# Tuning a minibinder against Imm1, side chain by side chain

The target is the immunity protein Imm1 from Actinomycetes, or possibly one domain of it.

Target sequence: MDDYRSRLRQVLDAHSAEVGARLRFIADAVTDDVRGVVLDVFTDQDGEGSFNVWARFDGPDFFALNKPIDAHRHLFGVVHGAEGWEPDVPFLPRSADQDVLVDTVADWLRAVWGEHVRGGTTTGWEVDSPDGLGTDLPRPLTHD

The 85-residue minibinder starts as: DPKIKGKVRIYARKDGDNLELMVKLTDDNKAIDFYFLYIDKDGKILEAETHPLEDNAKVMSKEQLQDVIKEAKVTEPGIYDLTLN

Predicted complex (target, then binder):
């Protein structure tokens, strides 16, 4: 049984409404210059199981293109608080691959997107791993 | 003037004649910072945004970021790693 995936998903699900609201704002901010929306999952370099999820508009003039959504781009992140990681996501077991972390986050982002965005956008959305992790990434969130 | 120690990963993407960078610093206390940079073909920072994710994060100055870009030799799209000692 993949107890890590279940525990991670449980923490992520507690944040779905907050992240969904940010995704809806981003979707409403799309302009004709936006070629796509990318949700990037960044893992930590030590492989301990922390990560961050950033949204971006893909297109020309990156800083100008993303300025309208700057306050909403950090979707989820694990920080080192006084009592440990905040939120308290599970440590990645030594027997598990960071691909499992990235795939779990991608599955969750697809679910949040489906609940809060689907049907309200013509722009392509995807989840990607800039570190080259996960299976079948980049993964589209829209189907024509 | 204490040096910032940690691990830096730079993700560079092409934007016309320039590069857009996402810079992730994990400092020696495991605090994580993200920087979004726009650099020209010579590696000069044109725009920068600092996104410290933790209150105690050690934040690189623009001068330190410029040094990191030059030390890592960021000239093309790709991923670059650097250790700050």
């Amino acid at each position: 049984m993949d107890d890590y995936r279940s525990r991670l998903r449980q923490v992520l699900d507690a944040h779905s409404a907050e992240v969904g609201a940010r995704l809806r704002f981003i979707a409403d901010a799309v302009t004709d210059d936006v070629r796509g929306v990318v949700l990037d999952v960044f893992t930590d370099q030590d492989g301990e199981g922390s990560f961050n999820v950033w949204a971006r508009f893909d297109g020309p003039d990156f800083f100008a293109l993303n300025k309208p959504i700057d306050a909403h781009r950090h979707l989820f992140g694990v920080v080192h608080g006084a009592e440990g990681w905040e939120p308290d996501v599970p440590f990645l077991p030594r027997s598990a691959d960071q691909d499992v972390l990235v795939d779990t986050v991608a599955d969750w982002l697809r679910a949040v997107w489906g609940e809060h965005v689907r049907g309200g956008t013509t722009t392509g959305w995807e989840v990607d791993s800039p570190d080259g992790l996960g299976t079948d990434l980049p993964r589209p969130l829209t189907h024509d | 003037d204490p040096k910032i120690k940690g691990k830096v990963r730079i993700y560079a993407r092409k934007d016309g004649d320039n590069l857009e960078l996402m810079v992730k610093l994990t400092d020696d206390n495991k605090a994580i910072d993200f920087y979004f940079l726009y650099i020209d073909k010579d590696g000069k920072i044109l725009e920068a945004e600092t996104h410290p994710l933790e209150d105690n994060a050690k934040v690189m100055s623009k001068e330190q970021l410029q040094d990191v870009i030059k030390e890592a030799k960021v000239t093309e799209p790709g991923i670059y790693d650097l250790t700050l000692n």

The site on Imm1 includes Phe42 and Trp54 on strands and Phe62 and Phe63 on a helix. Alongside these aromatic rings are Arg56 and polar loop residues such as Gln45, Asp46, Arg73, His80 and Asp131. The binder meets this surface mainly with its own strands.

All structures and binding outcomes here are computer predictions, not measurements. Each variant is compared with the reference, meaning the best design so far.

## 1. E49V

Q: Should E49V be considered a downgrade from the starting design?

A: No, it is predicted to be a lateral move. On the binder's fourth strand, Glu49 rests against target Phe63 and forms a salt bridge with Lys67, but also sits near the negative Asp70. Valine keeps the ring contact and drops both the attraction and the repulsion, which may cancel out. The start remains the reference.

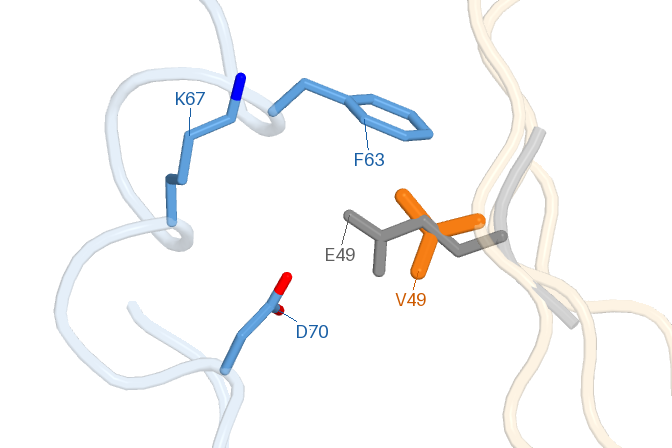
E49V beside target Phe63, Lys67 and Asp70, with the old side chain gray, the new one orange and target residues blue. Here and below, any dashes link polar atoms that lie close in one sampled model; a bond that most other predictions lack is treated as absent in the text.

## 2. M22R

Q: Does the M22R variant bind less or more avidly than the reference?

A: Far less avidly, by prediction. Met22, on the binder's second strand, lies against target Phe42 and Trp54. The arginine variant cannot be placed reliably, so its contacts are unknown, but a long, charged side chain plausibly fits poorly in this aromatic patch. Methionine stays.

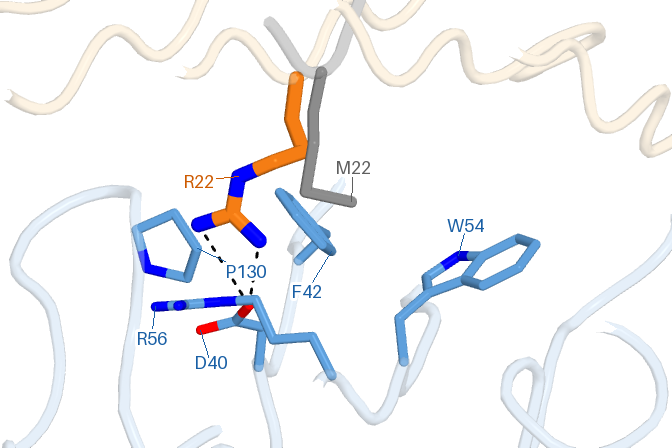
M22R with target Asp40, Phe42, Trp54 and Arg56.

## 3. K7T and D15N

Q: Were the binder to carry K7T and D15N, how would it fare?

A: Likely on par with the reference. Both sit on the binder's first strand. Position 7 trades a salt bridge with target Asp46 for a hydrogen bond to Gln45. Position 15 sheds its negative charge near target Asp61, and its hydrogen bonding moves from the backbone of Asp61 and Phe62 to that of Gly59. These exchanges may balance, and neither is kept.

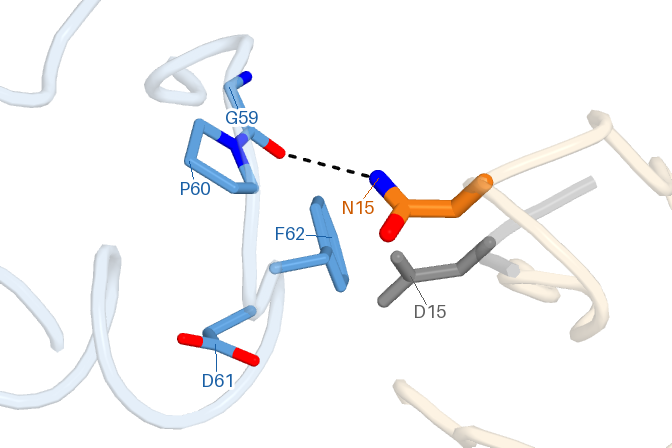
D15N with target Gly59, Pro60, Asp61 and Phe62.

## 4. R9L

Q: Is R9L expected to increase affinity?

A: No, a decrease is expected. Arg9, on the binder's first strand, forms a salt bridge with target Asp131. Leucine touches target Gln45 instead, which probably cannot make up for the lost charge pair. Arginine stays.

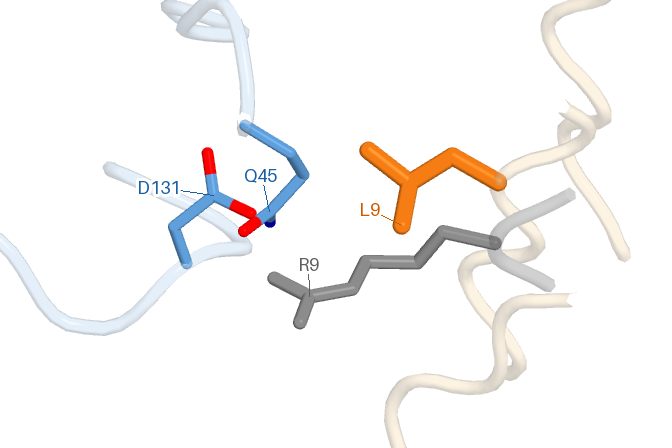
R9L with target Gln45 and Asp131.

## 5. E20L and E54Q

Q: What's the binding verdict on E20L with E54Q?

A: Favorable: stronger binding is predicted. On the binder's second strand, Leu20 meets target Phe62 as glutamate does, but offers the ring a hydrophobic partner. In a binder loop, Gln54 preserves the hydrogen bond to the backbone of target His80 while giving up packing against Val79 and His80. Either substitution could be responsible, and both enter the new reference.

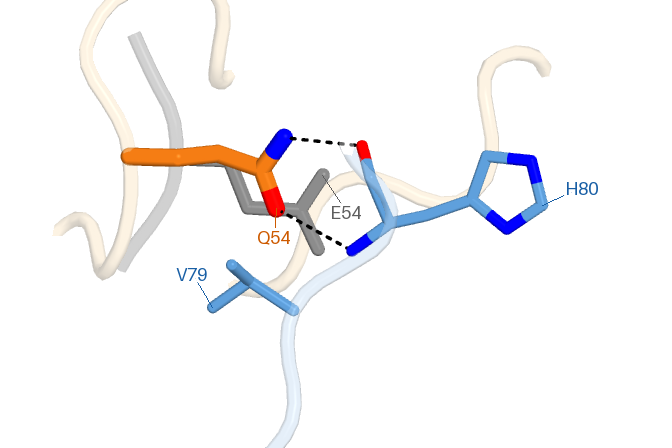
E54Q with target Val79 and His80.

## 6. Y38K

Q: What would you expect Y38K to do to binding strength, if anything?

A: Probably nothing, according to the prediction. Tyr38, on the binder's third strand, touches target Phe62 and Phe63. Lysine reaches only Phe63, where its long carbon chain may be an adequate stand-in for the ring. The reference keeps tyrosine.

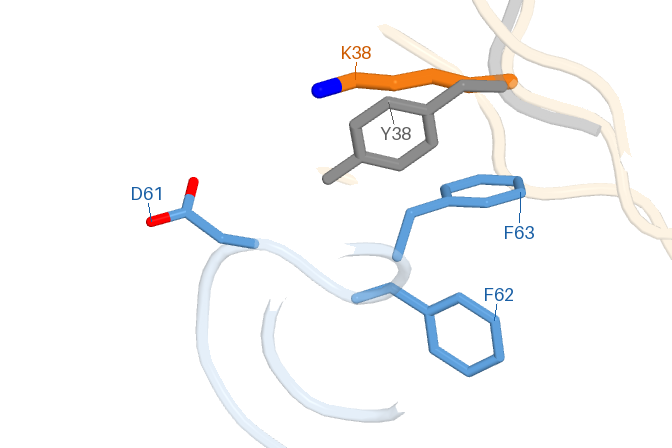
Y38K with target Asp61, Phe62 and Phe63.

## 7. E49N

Q: Should E49N count as a downgrade from the reference?

A: Yes, a downgrade is predicted. The binder's Asn49 still touches target Phe63 and removes the like charge near Asp70, while binder Met22 loses contact with target Arg56. These contacts do not clearly explain the drop, particularly as valine is tolerated here in the starting design. Glutamate stays.

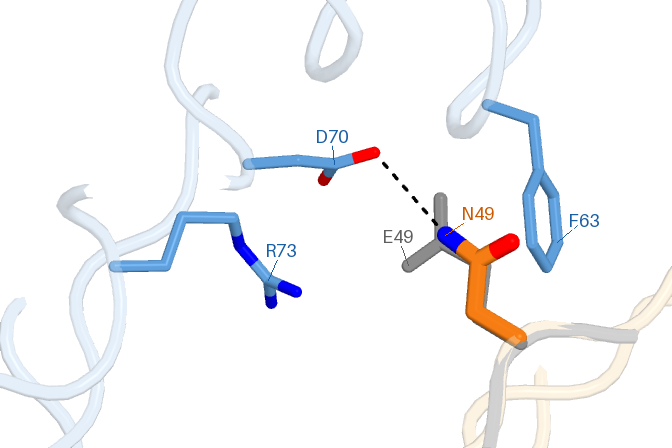
E49N with target Phe63, Asp70 and Arg73.

## 8. M22R and Q54M

Q: With M22R and Q54M, does the binder hold Imm1 less or more avidly?

A: Far less avidly, as modelled. Binder Arg22 keeps contact with target Phe42 and gains a salt bridge to Asp40, but brings positive charge close to Arg56. Binder Met54 leans on target His80 in place of hydrogen bonding to its backbone. Arginine is the likelier culprit, given its large penalty alone in variant 2. Neither is kept.

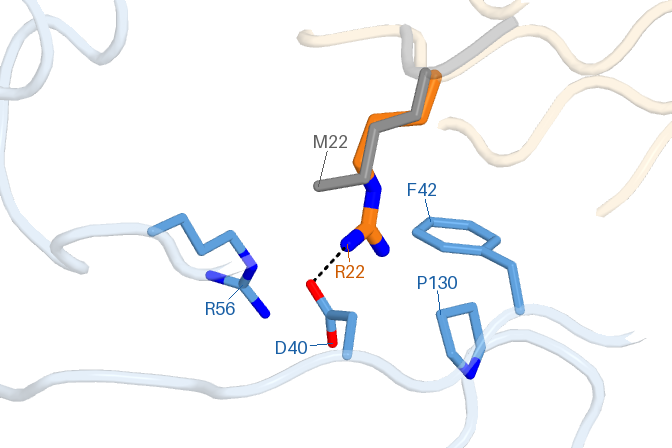
M22R with target Asp40, Phe42, Arg56 and Pro130.

## 9. D81S

Q: How would a binder carrying D81S fare?

A: Likely level with the reference. Asp81, on the binder's fifth strand, hydrogen bonds to target Gln45, whereas serine only grazes it. That bond appears to contribute little, and the reference is unchanged.

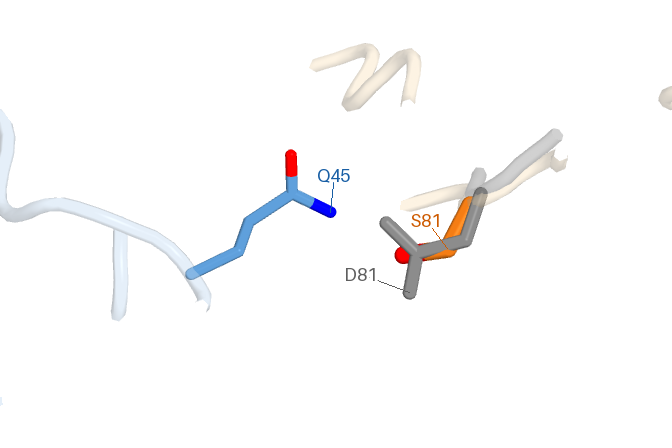
D81S with target Gln45.

## 10. K7R and E49D

Q: Are K7R and E49D together expected to raise affinity?

A: No, it is expected to fall. Binder Arg7 retains the salt bridge to target Asp46 and adds contact with Gln45, while binder Arg9 and Asp81 lose theirs with that glutamine. Binder Asp49, like glutamate, touches target Phe63 and lies near Asp70. The result echoes E49N, another shorter polar replacement, but neither substitution is isolated here. Both are dropped.

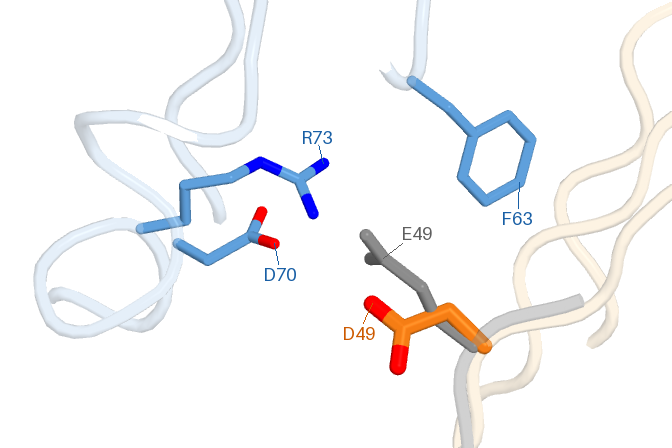
E49D with target Phe63, Asp70 and Arg73.

## 11. K24R

Q: What's the verdict on K24R?

A: Indifferent: no real change in binding is predicted. On the binder's second strand, both lysine and arginine hydrogen bond to the backbone of target Thr43. Arginine also touches target Gln45, with no evident benefit. Lysine stays.

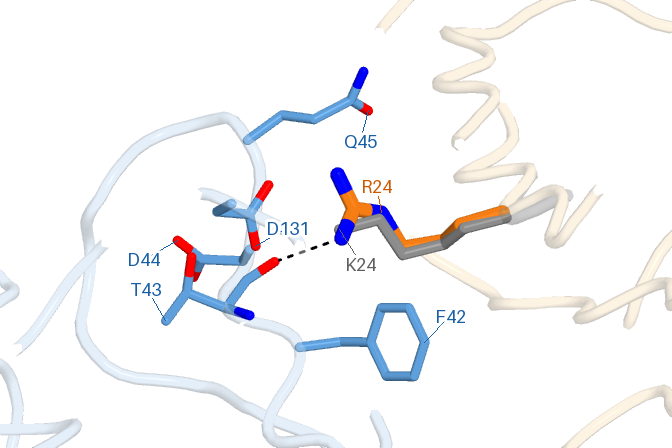
K24R with target Phe42, Thr43, Asp44 and Gln45.

## 12. R13V and E47Q

Q: What, if anything, should R13V and E47Q do to binding strength?

A: No real effect is expected. Arg13, on the binder's first strand, sits near the likewise positive target Arg56. Valine removes that repulsion but finds no lasting contact. On the fourth strand, binder Gln47 touches target Phe63 just as glutamate does. Neither is carried forward.

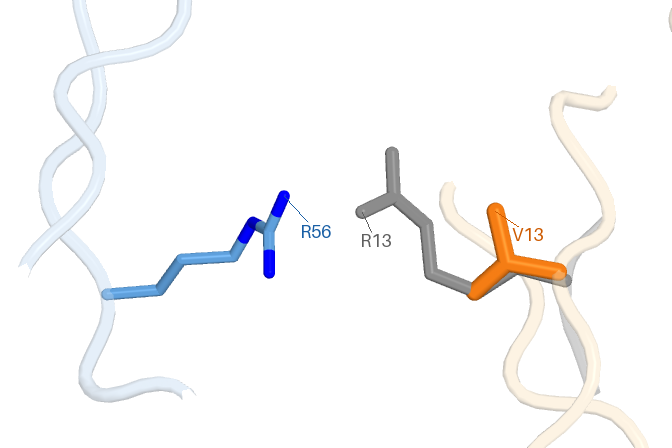
R13V with target Arg56.

## 13. M22T

Q: Is M22T a downgrade from the reference?

A: No, it is a predicted upgrade. Binder Met22 touches target Phe42 and Arg56, while threonine touches only Phe42. Meanwhile, binder Leu20 gains contact with target Phe63, and binder Phe36 loses target Phe62. A compact, uncharged side chain may let the surfaces settle together, which would also fit arginine's poor showing. Thr22 joins the reference.

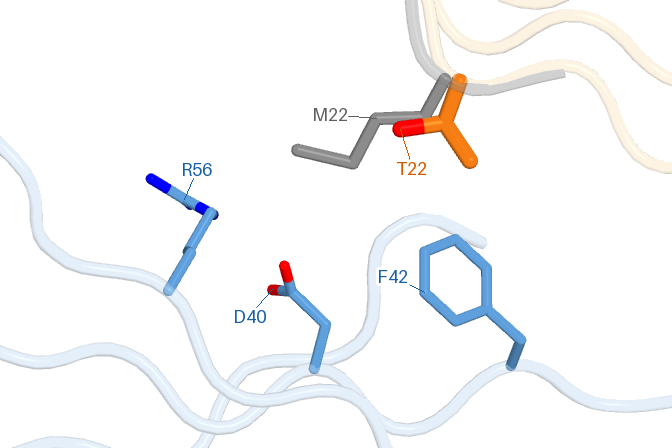
M22T with target Asp40, Phe42 and Arg56.

## 14. H51P

Q: Does the H51P variant bind less or more avidly?

A: Less avidly, the prediction says. Both residues touch target Trp54 from the binder's fourth strand, but proline lacks a backbone NH and tends to distort strands. That could explain why nearby binder Gln54 loses its hydrogen bond to target His80. Histidine stays.

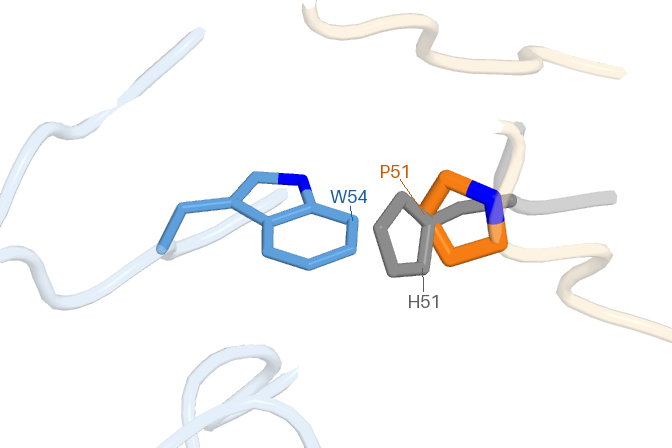
H51P with target Trp54.

## 15. Y11M and F36W

Q: Were the binder to carry Y11M and F36W, how would it compare?

A: Likely worse than the reference. On the binder's first strand, Met11 still touches target Phe42 and Pro130 but loses tyrosine's packing and hydrogen bond with Asp131. On the third strand, Trp36 keeps phenylalanine's contacts with target Trp54, Phe63 and Arg73 and adds Phe42, Arg56 and Phe62. Binder Glu49 also loses a salt bridge it makes to target Arg73 in the reference. Lost polar bonds or crowding may outweigh the wider contact. Neither substitution is kept.

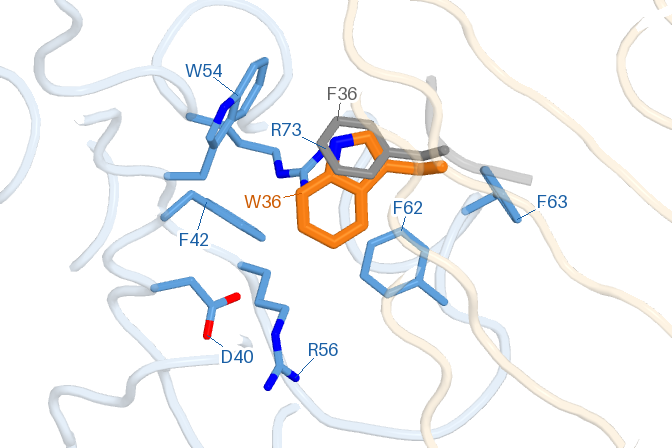
F36W with target Phe42, Trp54, Arg56, Phe62, Phe63 and Arg73.

## 16. V8Y

Q: Is V8Y expected to increase affinity?

A: No, a decrease is expected. On the binder's first strand, valine and tyrosine alike only brush target Gln45, so direct contacts offer no explanation. The bulky ring may disturb the binder's own packing: its Glu49 loses the bridge to target Arg73, and its Leu53 now meets target Trp54. Valine stays.

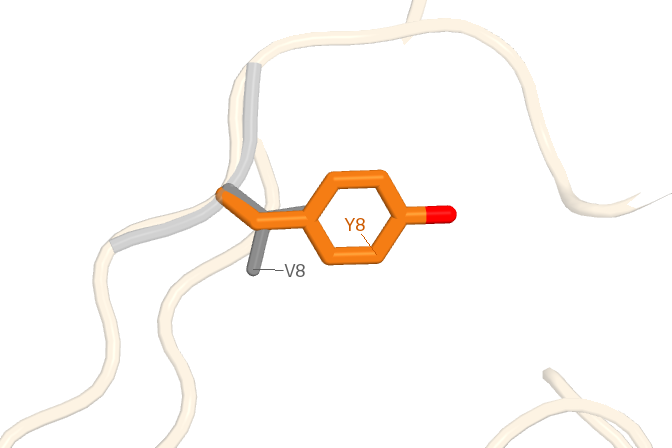
V8Y, with no target residue close enough to be drawn.

## 17. R9H and F36E

Q: What's the binding verdict on R9H with F36E?

A: Unfavorable: weaker binding is predicted. Binder His9 hydrogen bonds to target Gln45 and Asp131 but lacks arginine's salt bridge. Binder Glu36 touches target Phe62 and Phe63, loses Trp54 and pairs with Arg73, which no longer pairs with binder Glu49. The missing charge at position 9 recalls R9L, though an acid among aromatic rings may also be costly. Both are dropped.

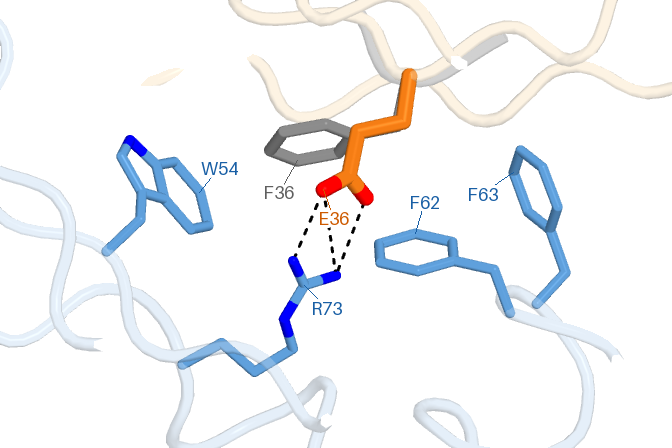
F36E with target Trp54, Phe62, Phe63 and Arg73.

## 18. D81T

Q: What would you expect D81T to do to binding strength?

A: Probably nothing, as computed. Binder Thr81 gives up aspartate's hydrogen bond and scarcely reaches target Gln45. As with serine, the bond seems dispensable. The reference stands.

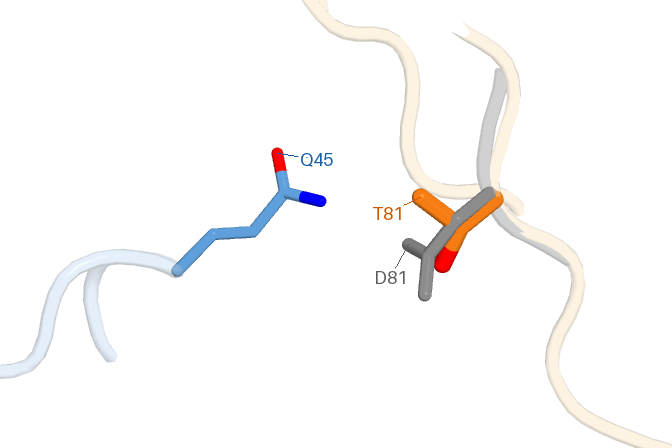
D81T with target Gln45.

## What Imm1 wants from a binder

The best design is variant 13, which carries E20L, M22T and E54Q and is predicted to bind far better than the start.

Final sequence: DPKIKGKVRIYARKDGDNLLLTVKLTDDNKAIDFYFLYIDKDGKILEAETHPLQDNAKVMSKEQLQDVIKEAKVTEPGIYDLTLN

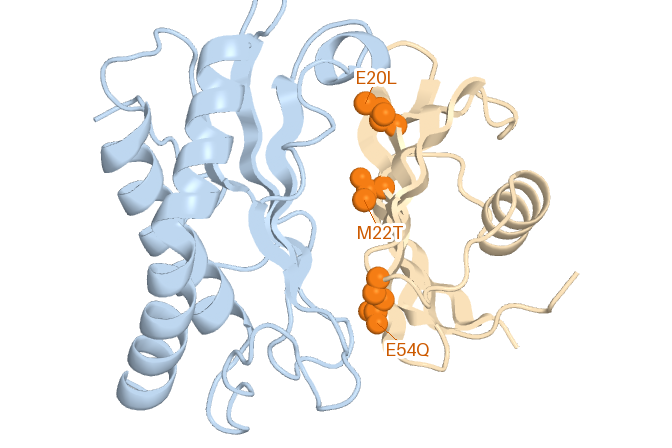
The final complex, with Imm1 pale blue, the binder pale orange and the side chains changed by E20L, M22T and E54Q as orange spheres.

The predictions favor a largely uncharged center facing the target's aromatic rings. Binder Leu20 covers target Phe62 and Phe63, a compact Thr22 meets Phe42, and binder Tyr11, Phe34, Phe36 and His51 complete the packing around target Phe42 and Trp54. Leucine's support comes jointly with Gln54, and Phe34 is never varied.

Around that center, they favor arginine at binder position 9 to pair with target Asp131, and the best design keeps hydrogen-bonding side chains at 11, 24 and 54. Binder positions 38 and 81 tolerate the replacements tried, as do 13 and 47 when changed together.

Above all, the predictions argue against arginine at binder position 22. They also disfavor leucine at 9, asparagine at 49, proline at 51 and a bulky tyrosine at 8. Extra contacts or a new salt bridge do not by themselves improve predicted binding to this surface.